Mutating a nanobody against a cyanobacterial DUF86 protein

The target was a DUF86 domain-containing protein from Cyanobacteriota: MPRDLTAYLQDILDASAAIADVMRGVSIEDYRNTRSIRSSVEREFIIIGAALRRIGDLDARLFASISNSRAIVDFRNLLAHDYGAIDDDSVFGIVYSDLIVLQAEVAELLQKLTSAN

The starting nanobody, numbered sequentially like the target, was: EVQLVESGGGLVQAGGFLRLSCELRGSTFGLYYQAWFRQAPGKEREFVAGMGYSTKYAEFVKGRFTISRDNAKSTVYLQMSSLKPEDTAIYFCARRNLFIKGFSEEVFDYWGRGTQVTVSS

Co-folded model of the target and the binder:
């Protein structure tokens, strides 16, 4: 049975919260020097990208309305193909900027979908 | 479909100015790194300038070029000043994912067709 849109939106919220938790109090220097933190963040972005791709399969219009959805799916695909070096400084910056936007948008969408029940 | 459309090339005298534009169609800047490359006759394509959270310039630029962007117009600019005959090349706009690093052409996933810049002495 395929999962529905609300399940994929919830996966994104859960993964975003996991990133926020692991990054709490983490400086850029800590991030650069701590493989376990980087691996955790990268794993959560794989989950977010996979969920976004599935949302795109179910509702292309909704996918297009979510900020940076294509770029995050592309990042997940890059990770899966064992590409060269990840830009750790850029990932750190994204966590403290664009991920916050994604989290807010997805939370709003999820609230709308679940309140319609 | 994502498209990068360059404009603003042309013929200019040495010491002159040009402003190149690269319109991004079918996407937003978002989590992408935008860059300019150039290719002179008989040479490999080389990085000129790039922009993500910060900017980077090739050493040969030496302060003569400035990269900028207008998010509302989805357009990246290369302001070129103090142009030299050595700057004669086809200039390409390119894009890569912001999550990865590198300035070699193989890490860039979308390319424009290029715009010719010719600097006469």
């Amino acid at each position: 049975m395929p999962r529905d849109l609300t399940a994929y939106l919830q996966d994104i919220l859960d993964a975003s919260a996991a990133i926020a938790d692991v990054m709490r109090g983490v400086s850029i220097e800590d991030y650069r020097n701590t493989r376990s933190i980087r691996s955790s963040v990268e794993r959560e972005f794989i989950i977010i990208g996979a969920a976004l791709r599935r949302i795109g399969d179910l509702d292309a219009r909704l996918f297009a309305s979510i900020s940076n959805s294509r770029a995050i799916v592309d990042f997940r695909n890059l990770l899966a193909h064992d590409y060269g070096a990840i830009d750790d400084d850029s990932v750190f910056g994204i966590v403290y900027s664009d991920l916050i936007v994604l989290q807010a948008e997805v939370a709003e969408l999820l609230q709308k979908l679940t309140s319609a029940n | 479909e994502v498209q990068l459309v360059e404009s603003g090339g042309g013929l200019v005298q040495a010491g002159g100015f040009l402003r190149l534009s690269c319109e991004l169609r079918g996407s937003t800047f978002g989590l992408y790194y935008q860059a300019w490359f150039r290719q002179a006759p008989g040479k490999e394509r080389e990085f000129v300038a790039g922009m993500g959270y910060s900017t980077k310039y090739a050493e040969f630029v030496k302060g003569r070029f400035t990269i900028s962007r207008d998010n509302a117009k989805s357009t990246v600019y290369l302001q070129m000043s103090s142009l030299k005959p050595e700057d004669t090349a086809i200039y390409f706009c390119a894009r890569r994912n912001l999550f990865i690093k590198g300035f070699s052409e193989e890490v860039f996933d979308y390319w424009g067709r290029g715009t010719q810049v010719t600097v006469s002495s």

All structures and binding effects here were computed rather than measured, and could be mistaken.

The first mutant was T28S + N97L + L98I + V107L. Binder N97 had hydrogen-bonded to the backbone of target A71 and touched F75 and L78, L98 had met target S90 and I94, and the other two had no lasting contacts. The mutant was predicted to engage the target more tightly and became the template, the best design so far. L97 lay against target A71, D74 and F75, while I98 kept a backbone hydrogen bond to S90. Leucine may suit this largely nonpolar helix face, though no mutation was tested alone.

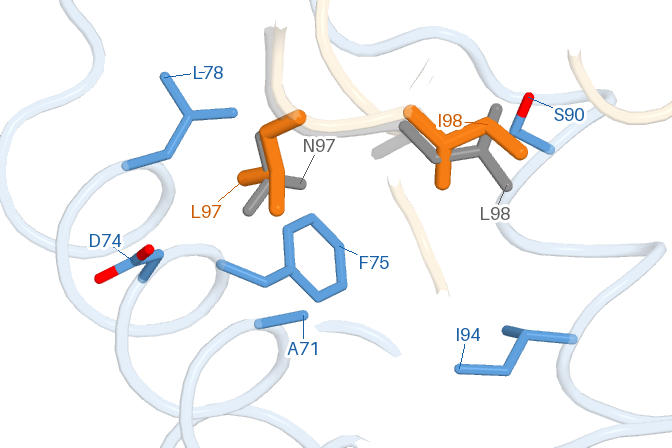
N97L and L98I near target A71, D74, F75 and S90, with old side chains gray, new ones orange and target residues blue. These views use one predicted model apiece and draw its polar contacts as dashes; only those that persist from model to model count as bonds in the text.

Next came L31Y + Y53F + L97I + F99G. Binder L31 had touched target N68, A71, I94 and D98, Y53 had hydrogen-bonded to D98, L97 had met A71, D74 and F75, and F99 had rested against F75, S90, V91 and I94. Once these were introduced, the modeled interaction weakened. F53 lacked the hydrogen bond, and G99 kept only a backbone bond to target D87. Removing a ring from a hydrophobic patch probably hurt.

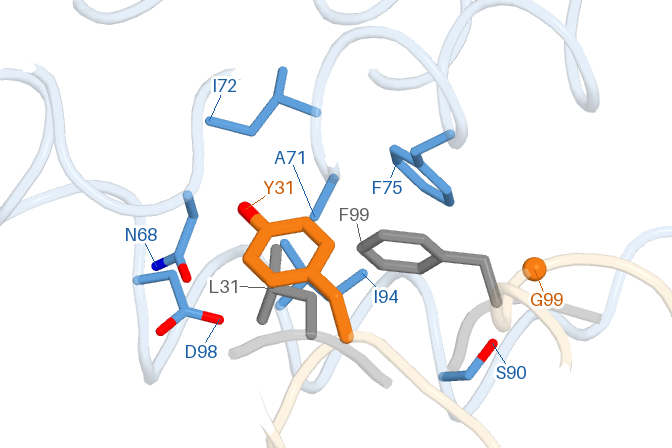
L31Y and F99G near target N68, A71, F75 and I94.

Q34M + T55A + F103N + E105P changed binder residues with no persistent hold on the target. Relative to the template, it made the predicted interaction stronger, and all four were carried forward. The new residues stayed clear too, and binder Y32 lost a hydrogen bond to target D74, so contacts did not explain the gain. Proline might have steadied the CDR3 loop.

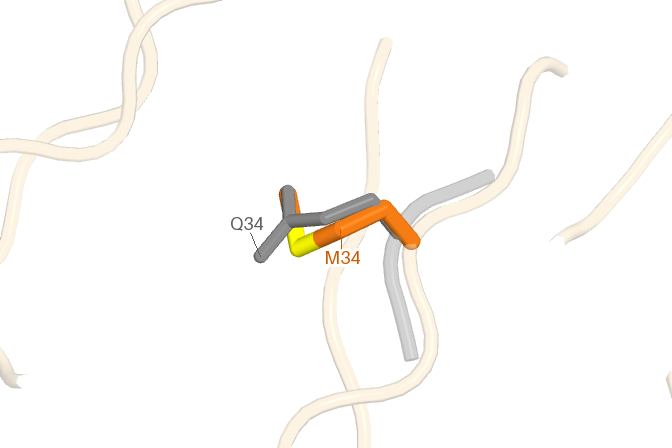
Q34M, with no target residue close enough to draw.

In S28L + G30T, both original residues had only grazed target N68. The pair was predicted to weaken binding. L28 brushed target S67 and N68, and T30 gained a hydrogen bond to N68. That bond may not have repaid the cost of losing a flexible glycine or exposing a leucine.

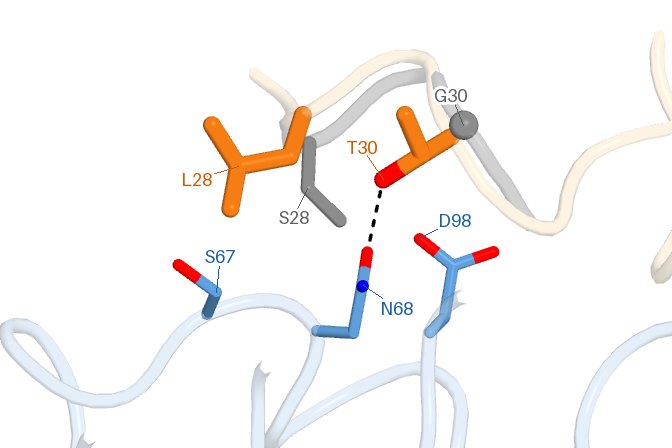
G30T and S28L near target S67, N68 and D98.

L31I + L97P + I98Y + I100F altered binder residues that had touched, respectively, target I94, A71, S90 and L78, among others. In the model, it greatly impaired binding, and no reliable bound arrangement emerged. A proline and two new rings may have distorted the stretch of CDR3 that met the target.

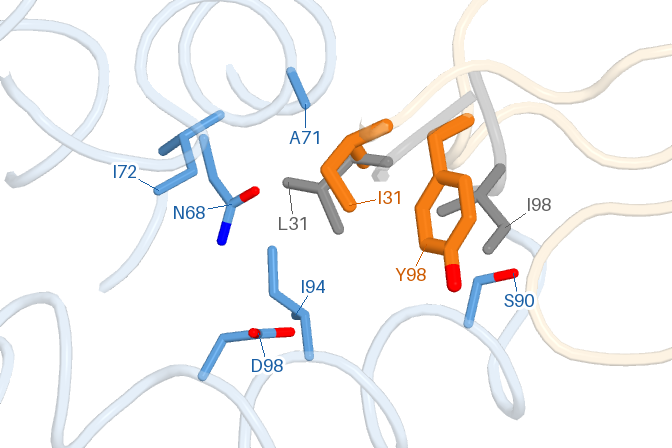
L31I and I98Y near target N68, A71, S90 and I94.

With Y53L + S54T, the old tyrosine had sat against target S90 and G93, while the serine had no regular partner. Predicted affinity improved, and this became the template. L53 touched the same residues and T54 stayed clear. Glycine leaves a shallow spot on a helix, which leucine may have fitted more comfortably, though the threonine could also have helped.

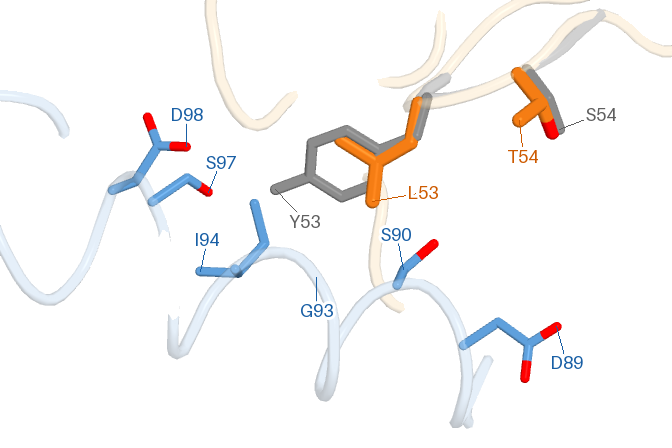
Y53L and S54T near target D89, S90 and G93.

L97I + K101R followed. Binder L97 had touched target A71 and D74, and K101 had lain along A85 and D87, bonding backbone to backbone with A85. This mutant was predicted to hold the target less tightly than the template. R101 preserved the lysine's contacts, but I97 traded target A71 for F75, and binder D109 came close to target D74. Repulsion between those acids may have contributed.

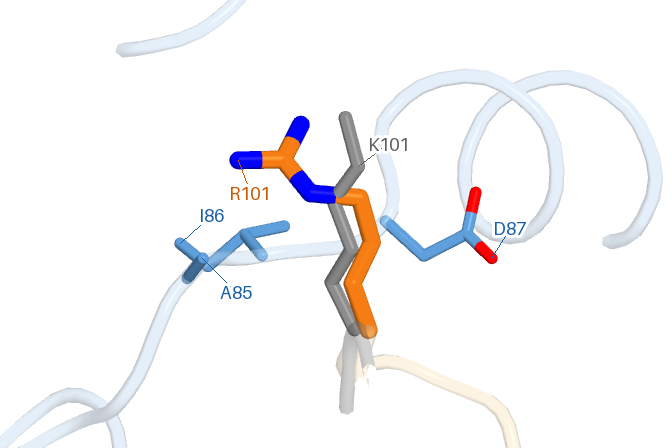
K101R near target A85, I86 and D87.

S28T + L53Y restored two starting residues, where S28 had skimmed target N68 and L53 had touched S90 and G93. With both in place, the computed interaction weakened sharply. T28 made no lasting contact, while Y53 kept the leucine's partners and added a hydrogen bond to target D98. The contacts did not account for so large a drop.

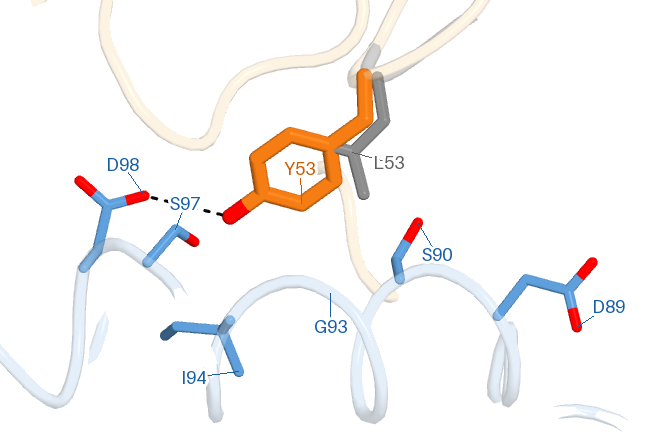
L53Y near target S90, G93 and D98.

In L53Y + R96K + L97F + N103H, binder L53 had met target S90 and G93, L97 had met A71 and D74, and the others had no stable contacts. The set made the predicted interaction weaker. F97 added target F75, and binder K56 formed a salt bridge with target D89. However, Y53 lost S90 and binder L31 lost A71, I72 and I94, suggesting that the larger rings shifted the nanobody.

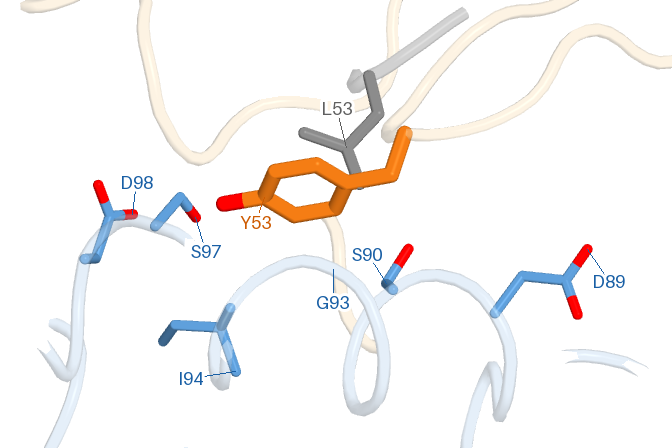
L53Y near target D89, S90 and G93.

L97I + F99Y replaced the leucine beside target A71 and D74 and the phenylalanine against F75, V91 and I94. It was predicted to weaken binding greatly. Y99 kept the same partners, I97 met target A71, F75 and L78, and binder D109 again approached target D74. Burying a hydroxyl among nonpolar side chains may have been costly, as may bringing like charges together.

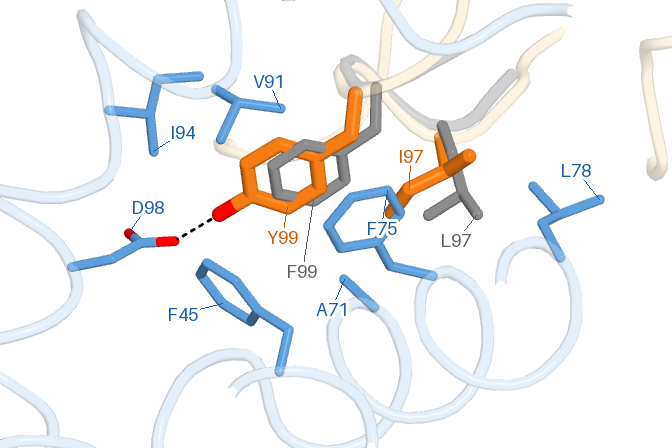
F99Y and L97I near target A71, F75, V91 and I94.

In S28N + G30V + L31W + L97F, the first two positions had just brushed target N68, L31 had spanned N68, A71, I72, I94 and D98, and L97 had touched A71 and D74. Modeled binding was severely impaired. Both new rings reached target F75, and W31 hydrogen-bonded to D98. Yet binder Y32 lost target A71, and binder K101 lost its backbone bond to A85, so the added bulk may have pried other contacts apart.

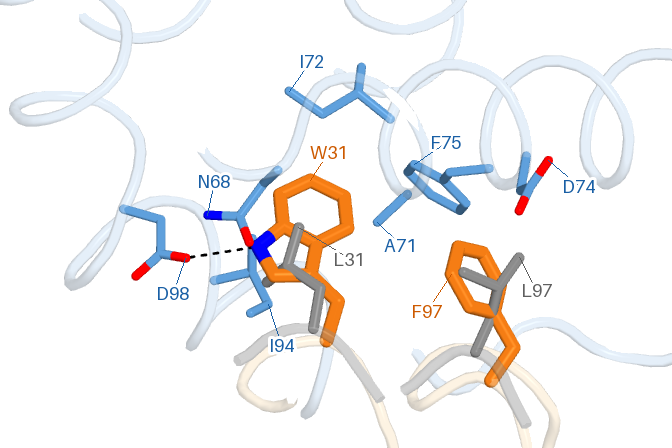
L31W and L97F near target A71, I72, F75 and D98.

S28Y + G30A + Y32N + F99L changed two residues bordering target N68, the tyrosine against A71, and the ring against F75, V91 and I94. Predicted affinity fell steeply, and the nanobody could not be placed with confidence. Losing both contacting aromatics was a plausible cause.

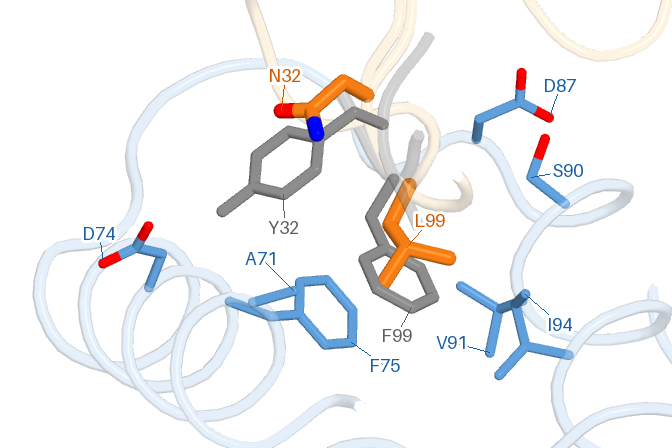
F99L and Y32N near target A71, F75, V91 and I94.

For Y32D + I98L + F99I + K101R, the old residues had touched target A71, S90, the patch around F75, and the A85 loop, respectively. This mutant was predicted to bind far less tightly than the template, with no dependable structure for the complex. Besides the loss of the F99 ring, an aspartate near target D74 might have been unwelcome.

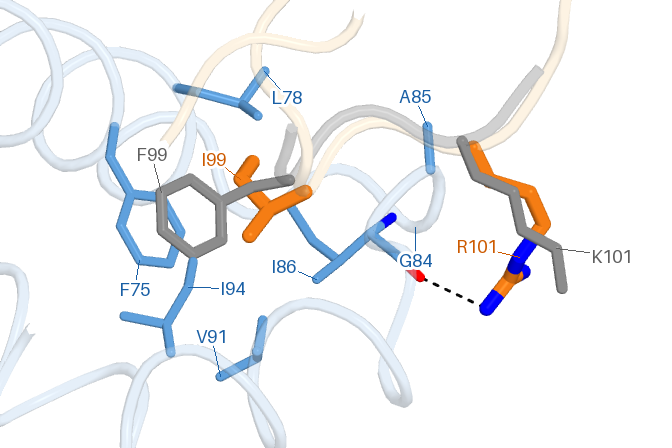
F99I and K101R near target F75, A85, V91 and I94.

In L31A + L97Y + I98L + F99L, binder L31 and F99 had shared target I94, L97 had met A71 and D74, and I98 had met S90. Once these went in, the modeled interaction became much weaker, and the binding geometry was uncertain. Shrinking both residues around target I94 probably left it poorly covered.

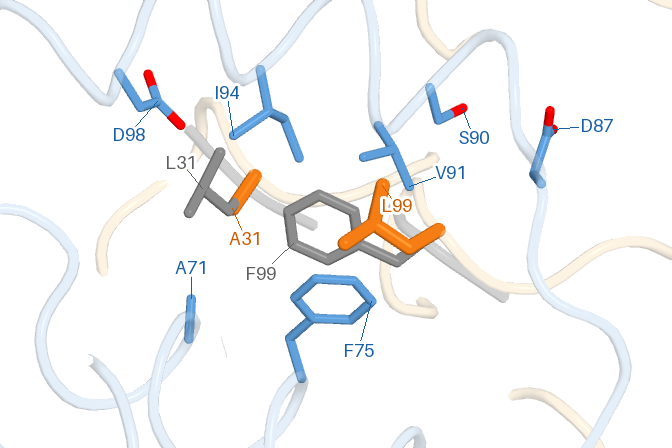
F99L and L31A near target A71, F75, V91 and I94.

G30K + L53T + L97F + F99Y replaced residues that had been beside target N68, G93, A71 and V91, respectively. It made the predicted interaction far weaker, leaving no trustworthy complex to inspect. The tyrosine hydroxyl was again a suspect, although any of the four could have mattered.

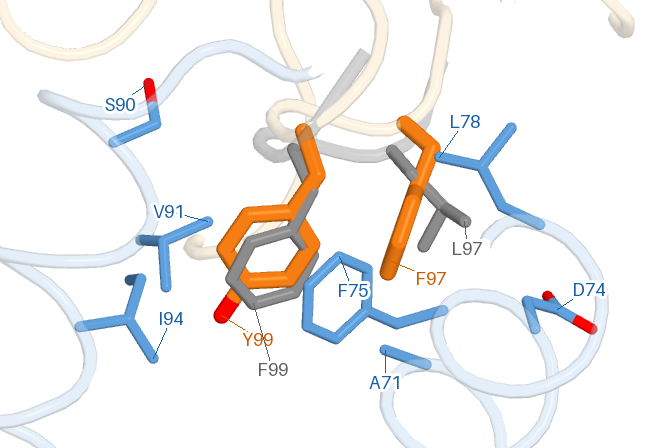
F99Y and L97F near target A71, D74, F75 and V91.

L31V + F99L trimmed the leucine spanning target N68, A71, I72, I94 and D98, and the ring against F75, V91 and I94. The pair was predicted to weaken binding drastically, and the model found no convincing fit. Both replacements were hydrophobic, suggesting that size and shape mattered too.

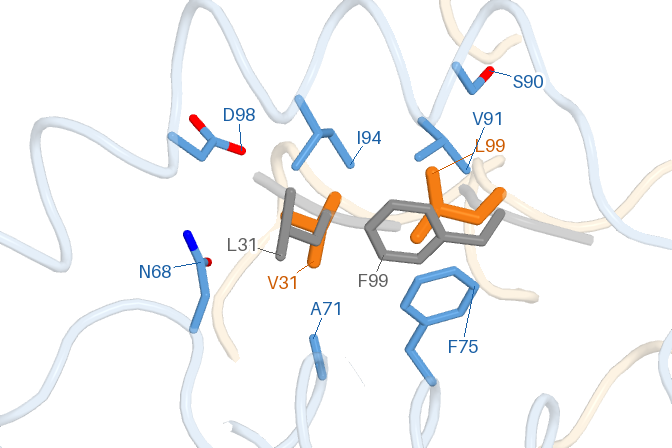
F99L and L31V near target A71, F75, V91 and I94.

The best design overall was the sixth mutant, with a confidently modeled interface and far better predicted binding than the start. It carried T28S + Q34M + Y53L + S54T + T55A + N97L + L98I + F103N + E105P + V107L.

Its sequence was: EVQLVESGGGLVQAGGFLRLSCELRGSSFGLYYMAWFRQAPGKEREFVAGMGLTAKYAEFVKGRFTISRDNAKSTVYLQMSSLKPEDTAIYFCARRLIFIKGNSPELFDYWGRGTQVTVSS

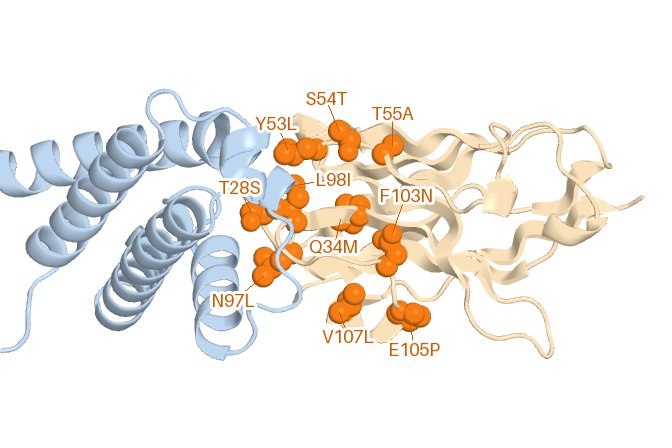
The final complex, with the target pale blue, the binder pale orange and side chains that differ from the start as orange spheres.

Although mutations always came in groups, the predictions favored a consistent, largely hydrophobic interface. Binder F99 supplied a nonpolar ring for target F75, V91 and I94, and L31 a medium aliphatic side chain for A71, I72 and I94. Every mutant that changed either fared worse. Leucine was also favored at binder 53, against target S90 and G93, and at 97, against A71 and D74. Binder Y32 covered target A71 and I100 covered L78, while the backbones of I98, F99 and K101 hydrogen-bonded to target S90, D87 and A85.

The predictions argued against shrinking binder 31 or 99, adding a hydroxyl at 99, putting rings at 31, 53 or 97, replacing G30, or bringing an acid near target D74. They favored keeping the close nonpolar fit and backbone bonds over gaining extra side-chain hydrogen bonds.